A lysine on a β-strand of the Haemophilus influenzae outer membrane protein assembly factor BamC homolog stood out at this site, a charged residue beside a patch of isoleucine, leucine and valine. A helical minibinder of 90 residues was modelled against it. All structures and outcomes here were computed, and none came from a binding experiment.

Target: CSSNPETLKATNDSFQKSETSIPHFSPLATGGVQLPKADDSYSLPNIEVKKGEDIDIRPPLIPLAIIQNSITKFDGERSLIVYPKQQAKLYNLQQVERLLKEEGISSTTDGSILTTDWAKTERIGDKSIEIKYQIEQVMTADVSALTVSILHMRRDGIIFTPNVSDKQYYTSERLNRIVLTLTTAYNKQLRDLSSTLIQ

Starting binder: GDDDEDDAKFEKETDAFFAKIGREAKRELRENPGNPNVLEEVLAWLQKQAQRHMNSTSDLKRMMKIAAKALKLAKEIKKEAKEIRKKAKQ

At the start, binder helix 2 and the following loop hydrogen-bonded to the target from Ser70 to that lysine, Lys73. Helix 3 covered target Leu80, Val82, Val138 and Val143, while helix 1 met target Pro23 to Phe25. Substitutions below are always in the binder, and each mutant was compared with its parent, the best design up to then.

## Mutant 1: Arg52→Lys

Arg52 in helix 2 had no stable target contact. Predicted affinity increased with lysine, and this became the parent. The pose shifted, but Lys52 found no partner either, so the contacts left the gain unexplained.

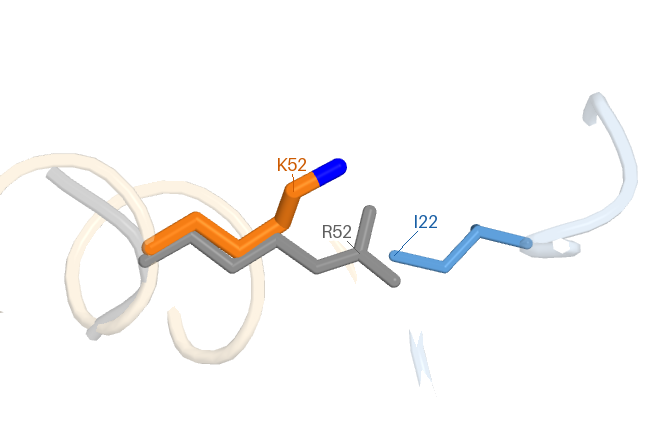
Arg52→Lys near target Ile22, with the old binder overlaid on the new pose, the old side chain gray, the new one orange and the target blue. Here and below, any dashes link polar atoms that lie close in one sampled model; some don't hold up in repeat predictions, and the text doesn't count them.

## Mutant 2: Lys78→Tyr

Lys78 in helix 3 grazed target Asn69. Computed binding went down sharply. Tyr78 made no lasting contact, and binder Met54 and Leu60 lost their packing against target Lys73 and Val138, suggesting an indirect disturbance of the interface.

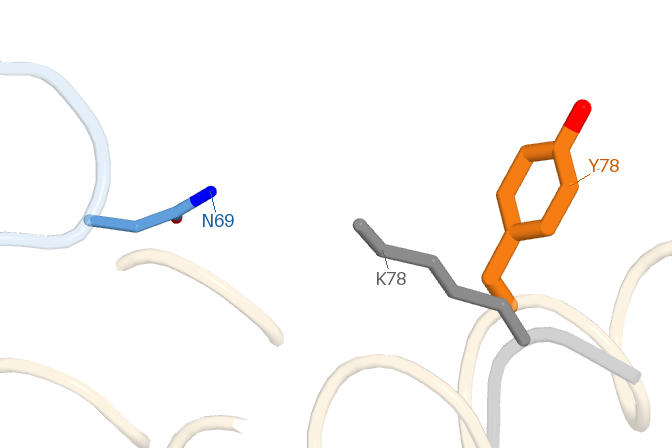
Lys78→Tyr with target Asn69.

## Mutant 3: Glu41→Leu/Ser58→Glu/Ala68→Ile

Glu41 in helix 2 brushed target Phe25, loop residue Ser58 skimmed target Lys73, Asp75 and Arg78, and Ala68 in helix 3 rested on target Val143. The calculation strongly disfavored the combination. No reliable pose emerged, and no single substitution could be blamed.

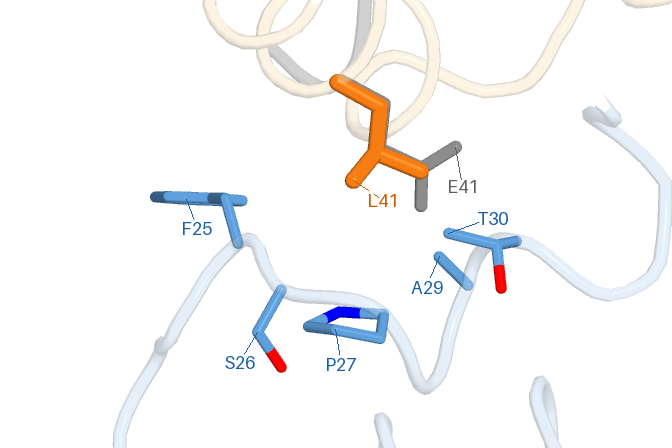
Glu41→Leu near target Phe25, Ser26 and Pro27, with the old binder overlaid on the new pose.

## Mutant 4: Glu28→Ala/Glu41→Leu/Ala70→Phe

Glu28 in helix 1 lay against target Phe25, which Glu41 grazed, and Ala70 in helix 3 just reached target Ile71. Predicted affinity decreased. Phe70 packed against target Asn69 and Ile71, but positions 28 and 41 disengaged and binder Met54 lost its packing on target Lys73. Those losses may have outweighed the added contact.

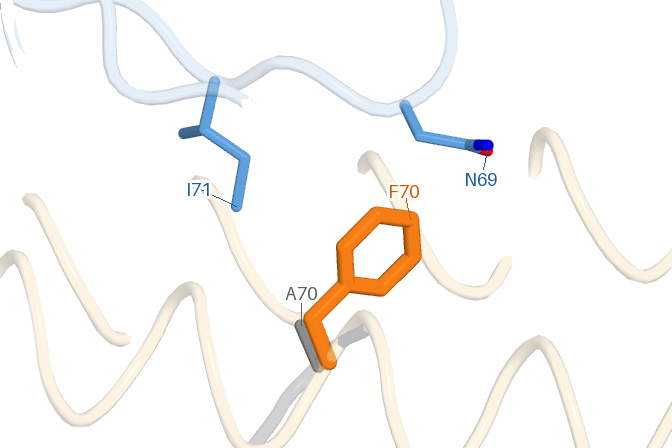
Ala70→Phe with target Asn69 and Ile71.

## Mutant 5: Ala68→Tyr

Ala68 sat against target Val143. Computed binding was essentially unchanged, so the parent stayed. Tyrosine reached target Asp142 as well, but in the shifted pose target Lys73 lost its hydrogen bonds to the backbone of binder Met54 and Thr57, perhaps cancelling the gain.

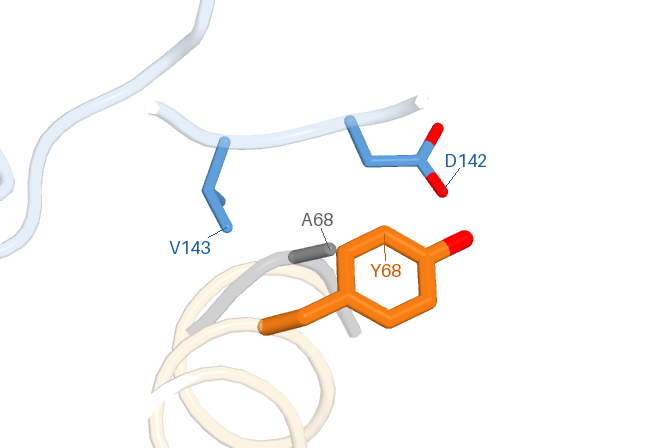
Ala68→Tyr with target Asp142 and Val143.

## Mutant 6: Met54→Glu

Met54 in helix 2 lay across target Ile71 and Lys73, its backbone hydrogen-bonded to the latter. Glutamate was predicted to weaken binding greatly, and the binder could not be placed with confidence. Burying a carboxylate against isoleucine probably cost more than the nearby lysine could repay.

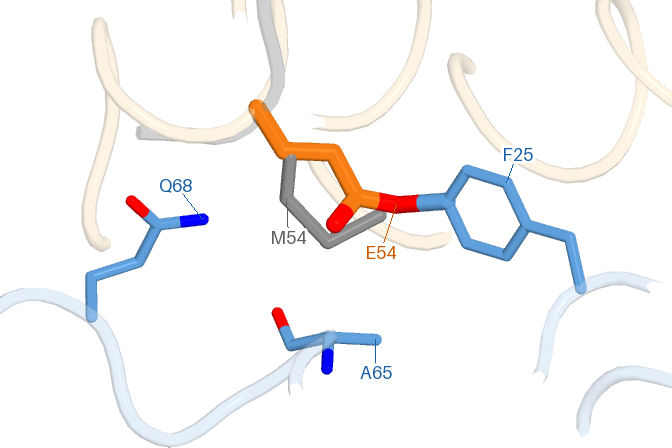
Met54→Glu near target Phe25, Ala65 and Gln68, with the old binder overlaid on the new pose.

## Mutant 7: Glu28→Ala/Met54→Phe/Ala67→Val

Glu28 contacted target Phe25, Met54 target Ile71 and Lys73, and Ala67 in helix 3 target Val82. Predicted affinity increased greatly, and all three substitutions were carried forward.

Phe54 kept the methionine's contacts and added target Thr72, Leu80 and Val82, while Val67 spanned target Ile71, Val82 and Val143. Ala28 still met target Phe25, and the backbone of binder Asn55 gained a hydrogen bond to target Lys73. Fuller coverage of the hydrophobic strands was the likely reason, although no substitution was tested alone.

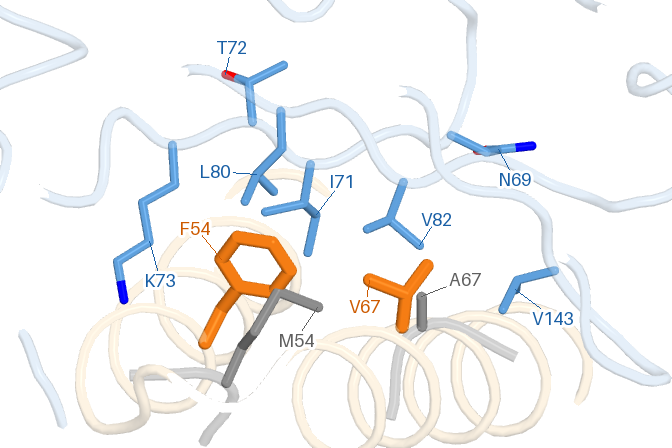
Met54→Phe/Ala67→Val with target Ile71, Lys73, Leu80, Val82 and Val143.

## Mutant 8: Ala28→Tyr/Gln51→Leu/Lys52→Thr

Ala28 touched target Phe25, Gln51 in helix 2 hydrogen-bonded to the backbone of target Thr72, and Lys52 was free. Computed binding fell steeply. Tyr28 reached target Ser3, Asn4 and Leu8, and Thr52 bonded to target Gln16. Leucine's side chain cannot hydrogen-bond, and binder Gln47 and Phe54 also lost their bonds to target Ser70 and Lys73, which plausibly loosened helix 2.

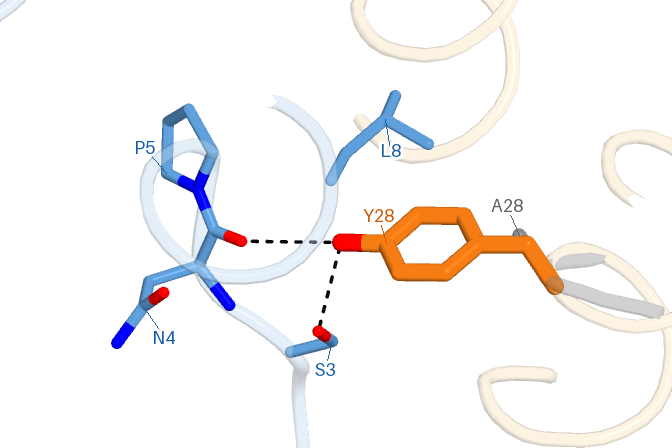
Ala28→Tyr near target Ser3, Asn4 and Leu8, with the old binder overlaid on the new pose.

## Mutant 9: Ala68→Phe

In this parent, Ala68 rested on target Asp142. Phenylalanine was disfavored by the calculation. It gained no new partner, while binder Phe54 lost its backbone bond to target Lys73. As with tyrosine, the ring seemed to displace the binder, here with too little compensation.

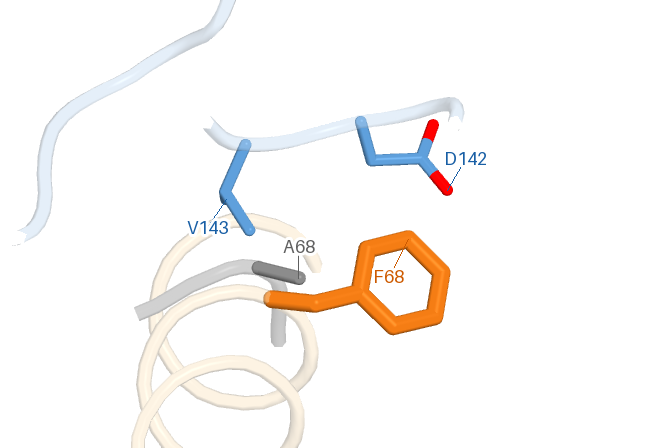
Ala68→Phe with target Asp142 and Val143.

## Mutant 10: Gln47→His/Phe54→Met/Met63→Ser

Gln47 in helix 2 bonded to the backbone of target Ser70, Phe54 covered the hydrophobic strands, and Met63 in helix 3 lay on target Lys73 and Leu80. Predicted affinity decreased. His47 kept the bond, but Met54 covered less surface and Ser63 scarcely reached target Lys73. Thinner packing around target Leu80 was a likely cause.

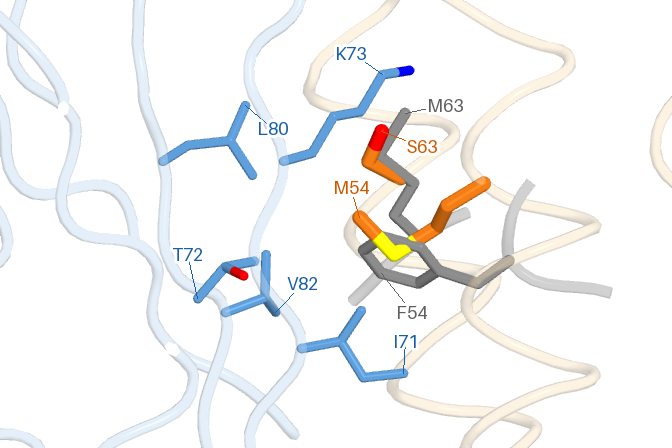
Phe54→Met/Met63→Ser with target Ile71, Lys73, Leu80 and Val82.

## Mutant 11: Ile21→Ala/Ala25→Leu/Ser56→Lys

Ile21 and Ala25 in helix 1 had no persistent contacts, and Ser56 in helix 2 brushed target Lys73. The set was predicted to weaken binding. Leu25 only skimmed target Leu35 and Pro36, and the other two gained nothing. Binder Gln47 lost its bond to target Ser70, which may have contributed.

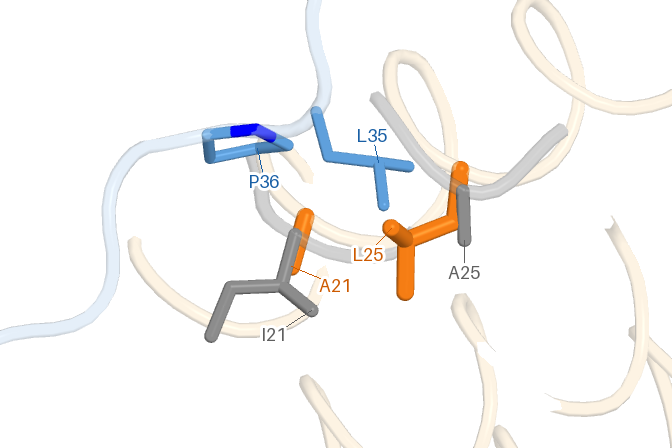
Ile21→Ala/Ala25→Leu near target Leu35 and Pro36, with the old binder overlaid on the new pose.

## Mutant 12: Ser56→Lys

Ser56, at the edge of target Lys73, was now changed alone. Computed binding went down. Lys56 made the same marginal contact in a shifted pose. Repulsion between the lysines was conceivable, but the contacts gave no clear cause.

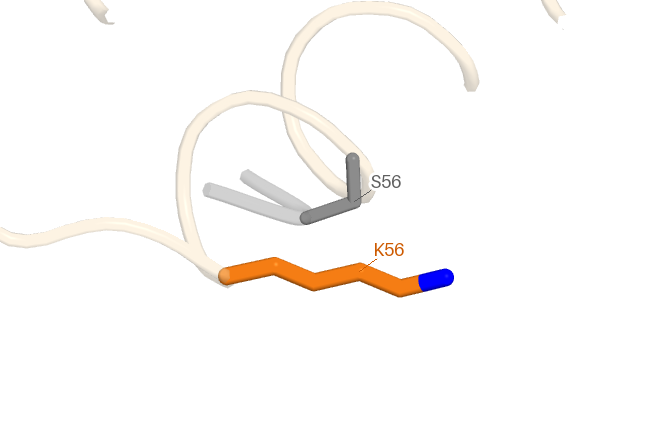
Ser56→Lys, with no target residue near enough to draw.

## Mutant 13: Gln47→His/Phe54→Met/Ala70→Phe

Gln47 bonded to target Ser70, Phe54 reached from target Ile71 across to Leu80 and Val82, and Ala70 had no regular partner. Predicted affinity increased slightly, making this the parent.

His47 preserved the bond, Met54 drew back to target Ile71 and Lys73, and Phe70 covered target Asn69 and Ile71. Mutant 10 shared the first two substitutions, so keeping Met63, adding Phe70 or both made the difference. Phe70 had also appeared in the disfavored mutant 4, so it did not ensure a gain.

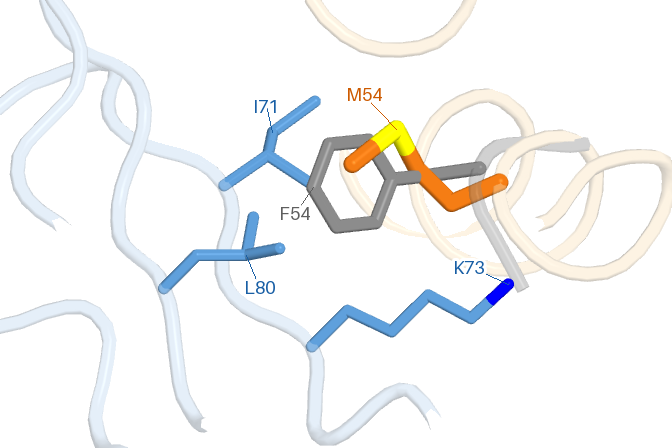
Phe54→Met near target Ile71, Lys73 and Leu80, with the old binder overlaid on the new pose.

## Mutant 14: Gly1→Ser

The N-terminal Gly1 did not engage the target. Computed binding stayed about level, and the substitution was dropped. Serine likewise made no stable contact, as expected outside the interface.

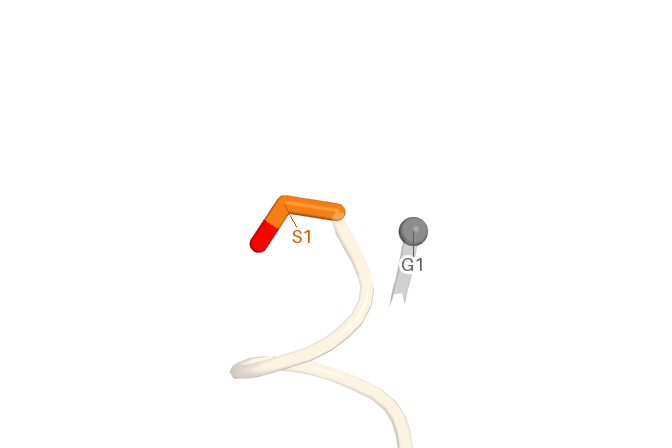
Gly1→Ser, with no target residue near enough to draw.

## Mutant 15: Arg27→Trp/Asn32→Leu/Glu41→Gln

Arg27 in helix 1, loop residue Asn32 and Glu41 all lacked lasting contacts. The calculation disfavored this mutant. Trp27 stayed unengaged, Leu32 met target Pro27, and Gln41 contacted target Phe25 and Leu28. These additions did not explain the decline, though exposed hydrophobic side chains may have carried a cost.

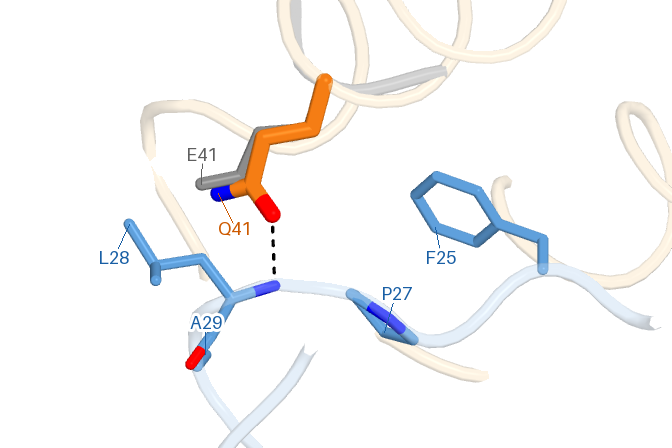
Glu41→Gln near target Phe25, Pro27 and Leu28, with the old binder overlaid on the new pose.

## Mutant 16: Ser56→Lys

Ser56 had no stable contact in the current parent. Predicted affinity hardly moved, and the parent was retained. Lys56 again grazed target Lys73, so the earlier penalty apparently depended on the surrounding sequence or pose.

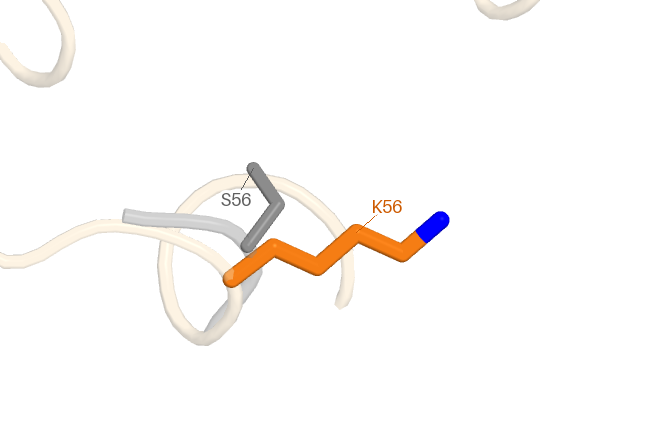
Ser56→Lys, with the old binder overlaid on the new pose and no target residue near enough to draw.

## Mutant 17: Val38→Ile/Glu41→Leu/Asp59→Thr

Val38 and Glu41 in helix 2 and loop residue Asp59 had no regular target partners. Computed binding went down. Ile38 and Leu41 gathered on target Phe15, while Thr59 stayed free. The altered pose put binder Glu24 near target Glu19, a possible source of repulsion.

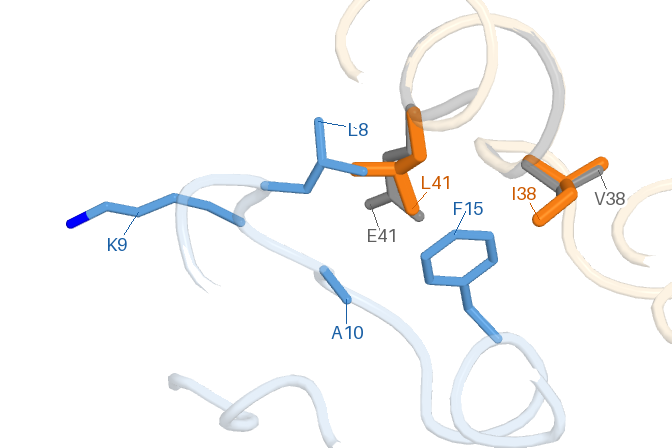
Val38→Ile/Glu41→Leu near target Lys9, Ala10 and Phe15, with the old binder overlaid on the new pose.

## Mutant 18: Met54→Ile

Met54 lay against target Ile71 and Lys73. The calculation was roughly indifferent to isoleucine, so methionine stayed. Ile54 retained the packing on target Ile71 and the backbone bond to target Lys73, suggesting that another hydrophobic shape could serve here.

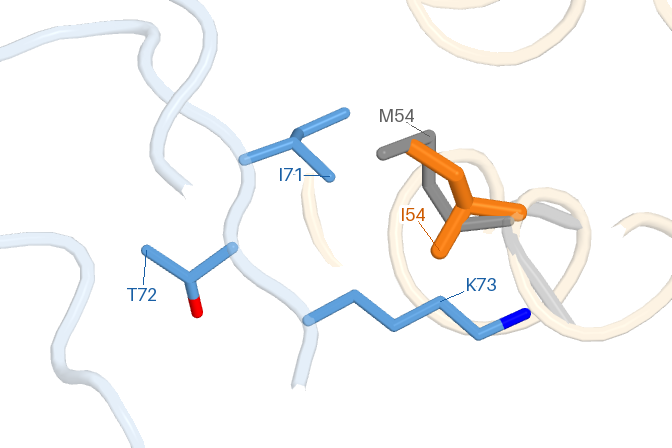
Met54→Ile near target Ile71, Thr72 and Lys73, with the old binder overlaid on the new pose.

## What the predictions favored

The best design was mutant 13, which differed from the start by Glu28→Ala/Gln47→His/Arg52→Lys/Ala67→Val/Ala70→Phe. Its predicted binding was far stronger than that of the starting binder, and its interface was modelled with confidence.

Final binder: GDDDEDDAKFEKETDAFFAKIGREAKRALRENPGNPNVLEEVLAWLHKQAQKHMNSTSDLKRMMKIVAKFLKLAKEIKKEAKEIRKKAKQ

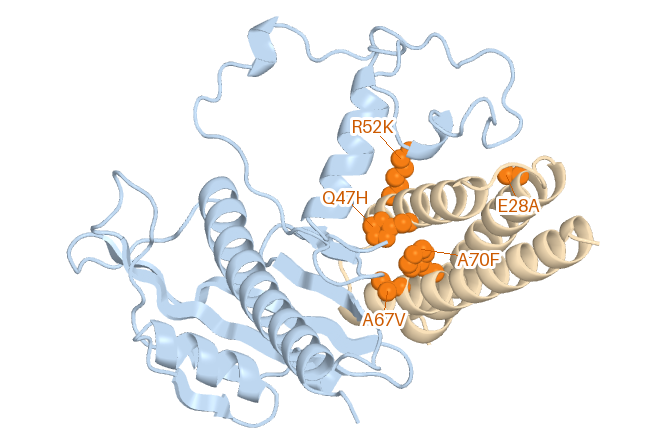
The final complex, with the target pale blue, the binder pale orange and side chains that differ from the start as orange spheres.

The predictions favored hydrophobic cover over target Ile71, Leu80, Val82 and Val143. Binder position 54 accepted methionine, phenylalanine or isoleucine, and the best design combined Met54 with Met63, Val67 and Phe70. Binder Leu60, Met64 and Leu71 completed this face but were never varied. Along its edge, the favored designs kept hydrogen-bonding side chains, glutamine or histidine at 47 and glutamine at 51, against the backbone of target Ser70 and Thr72. They also kept the backbone bonds from binder positions 54 and 57 to target Lys73.

The calculations argued against glutamate at binder position 54 and tyrosine at 78, and found no benefit in bulk at 68 or lysine at 56. Leucine at 51 and serine at 63 were suspect, though tested only in combinations. New contacts with the target's N-terminal region changed from pose to pose and brought no dependable predicted gain, so the predictions favored preserving the packing and hydrogen bonds around target Ile71 and Lys73.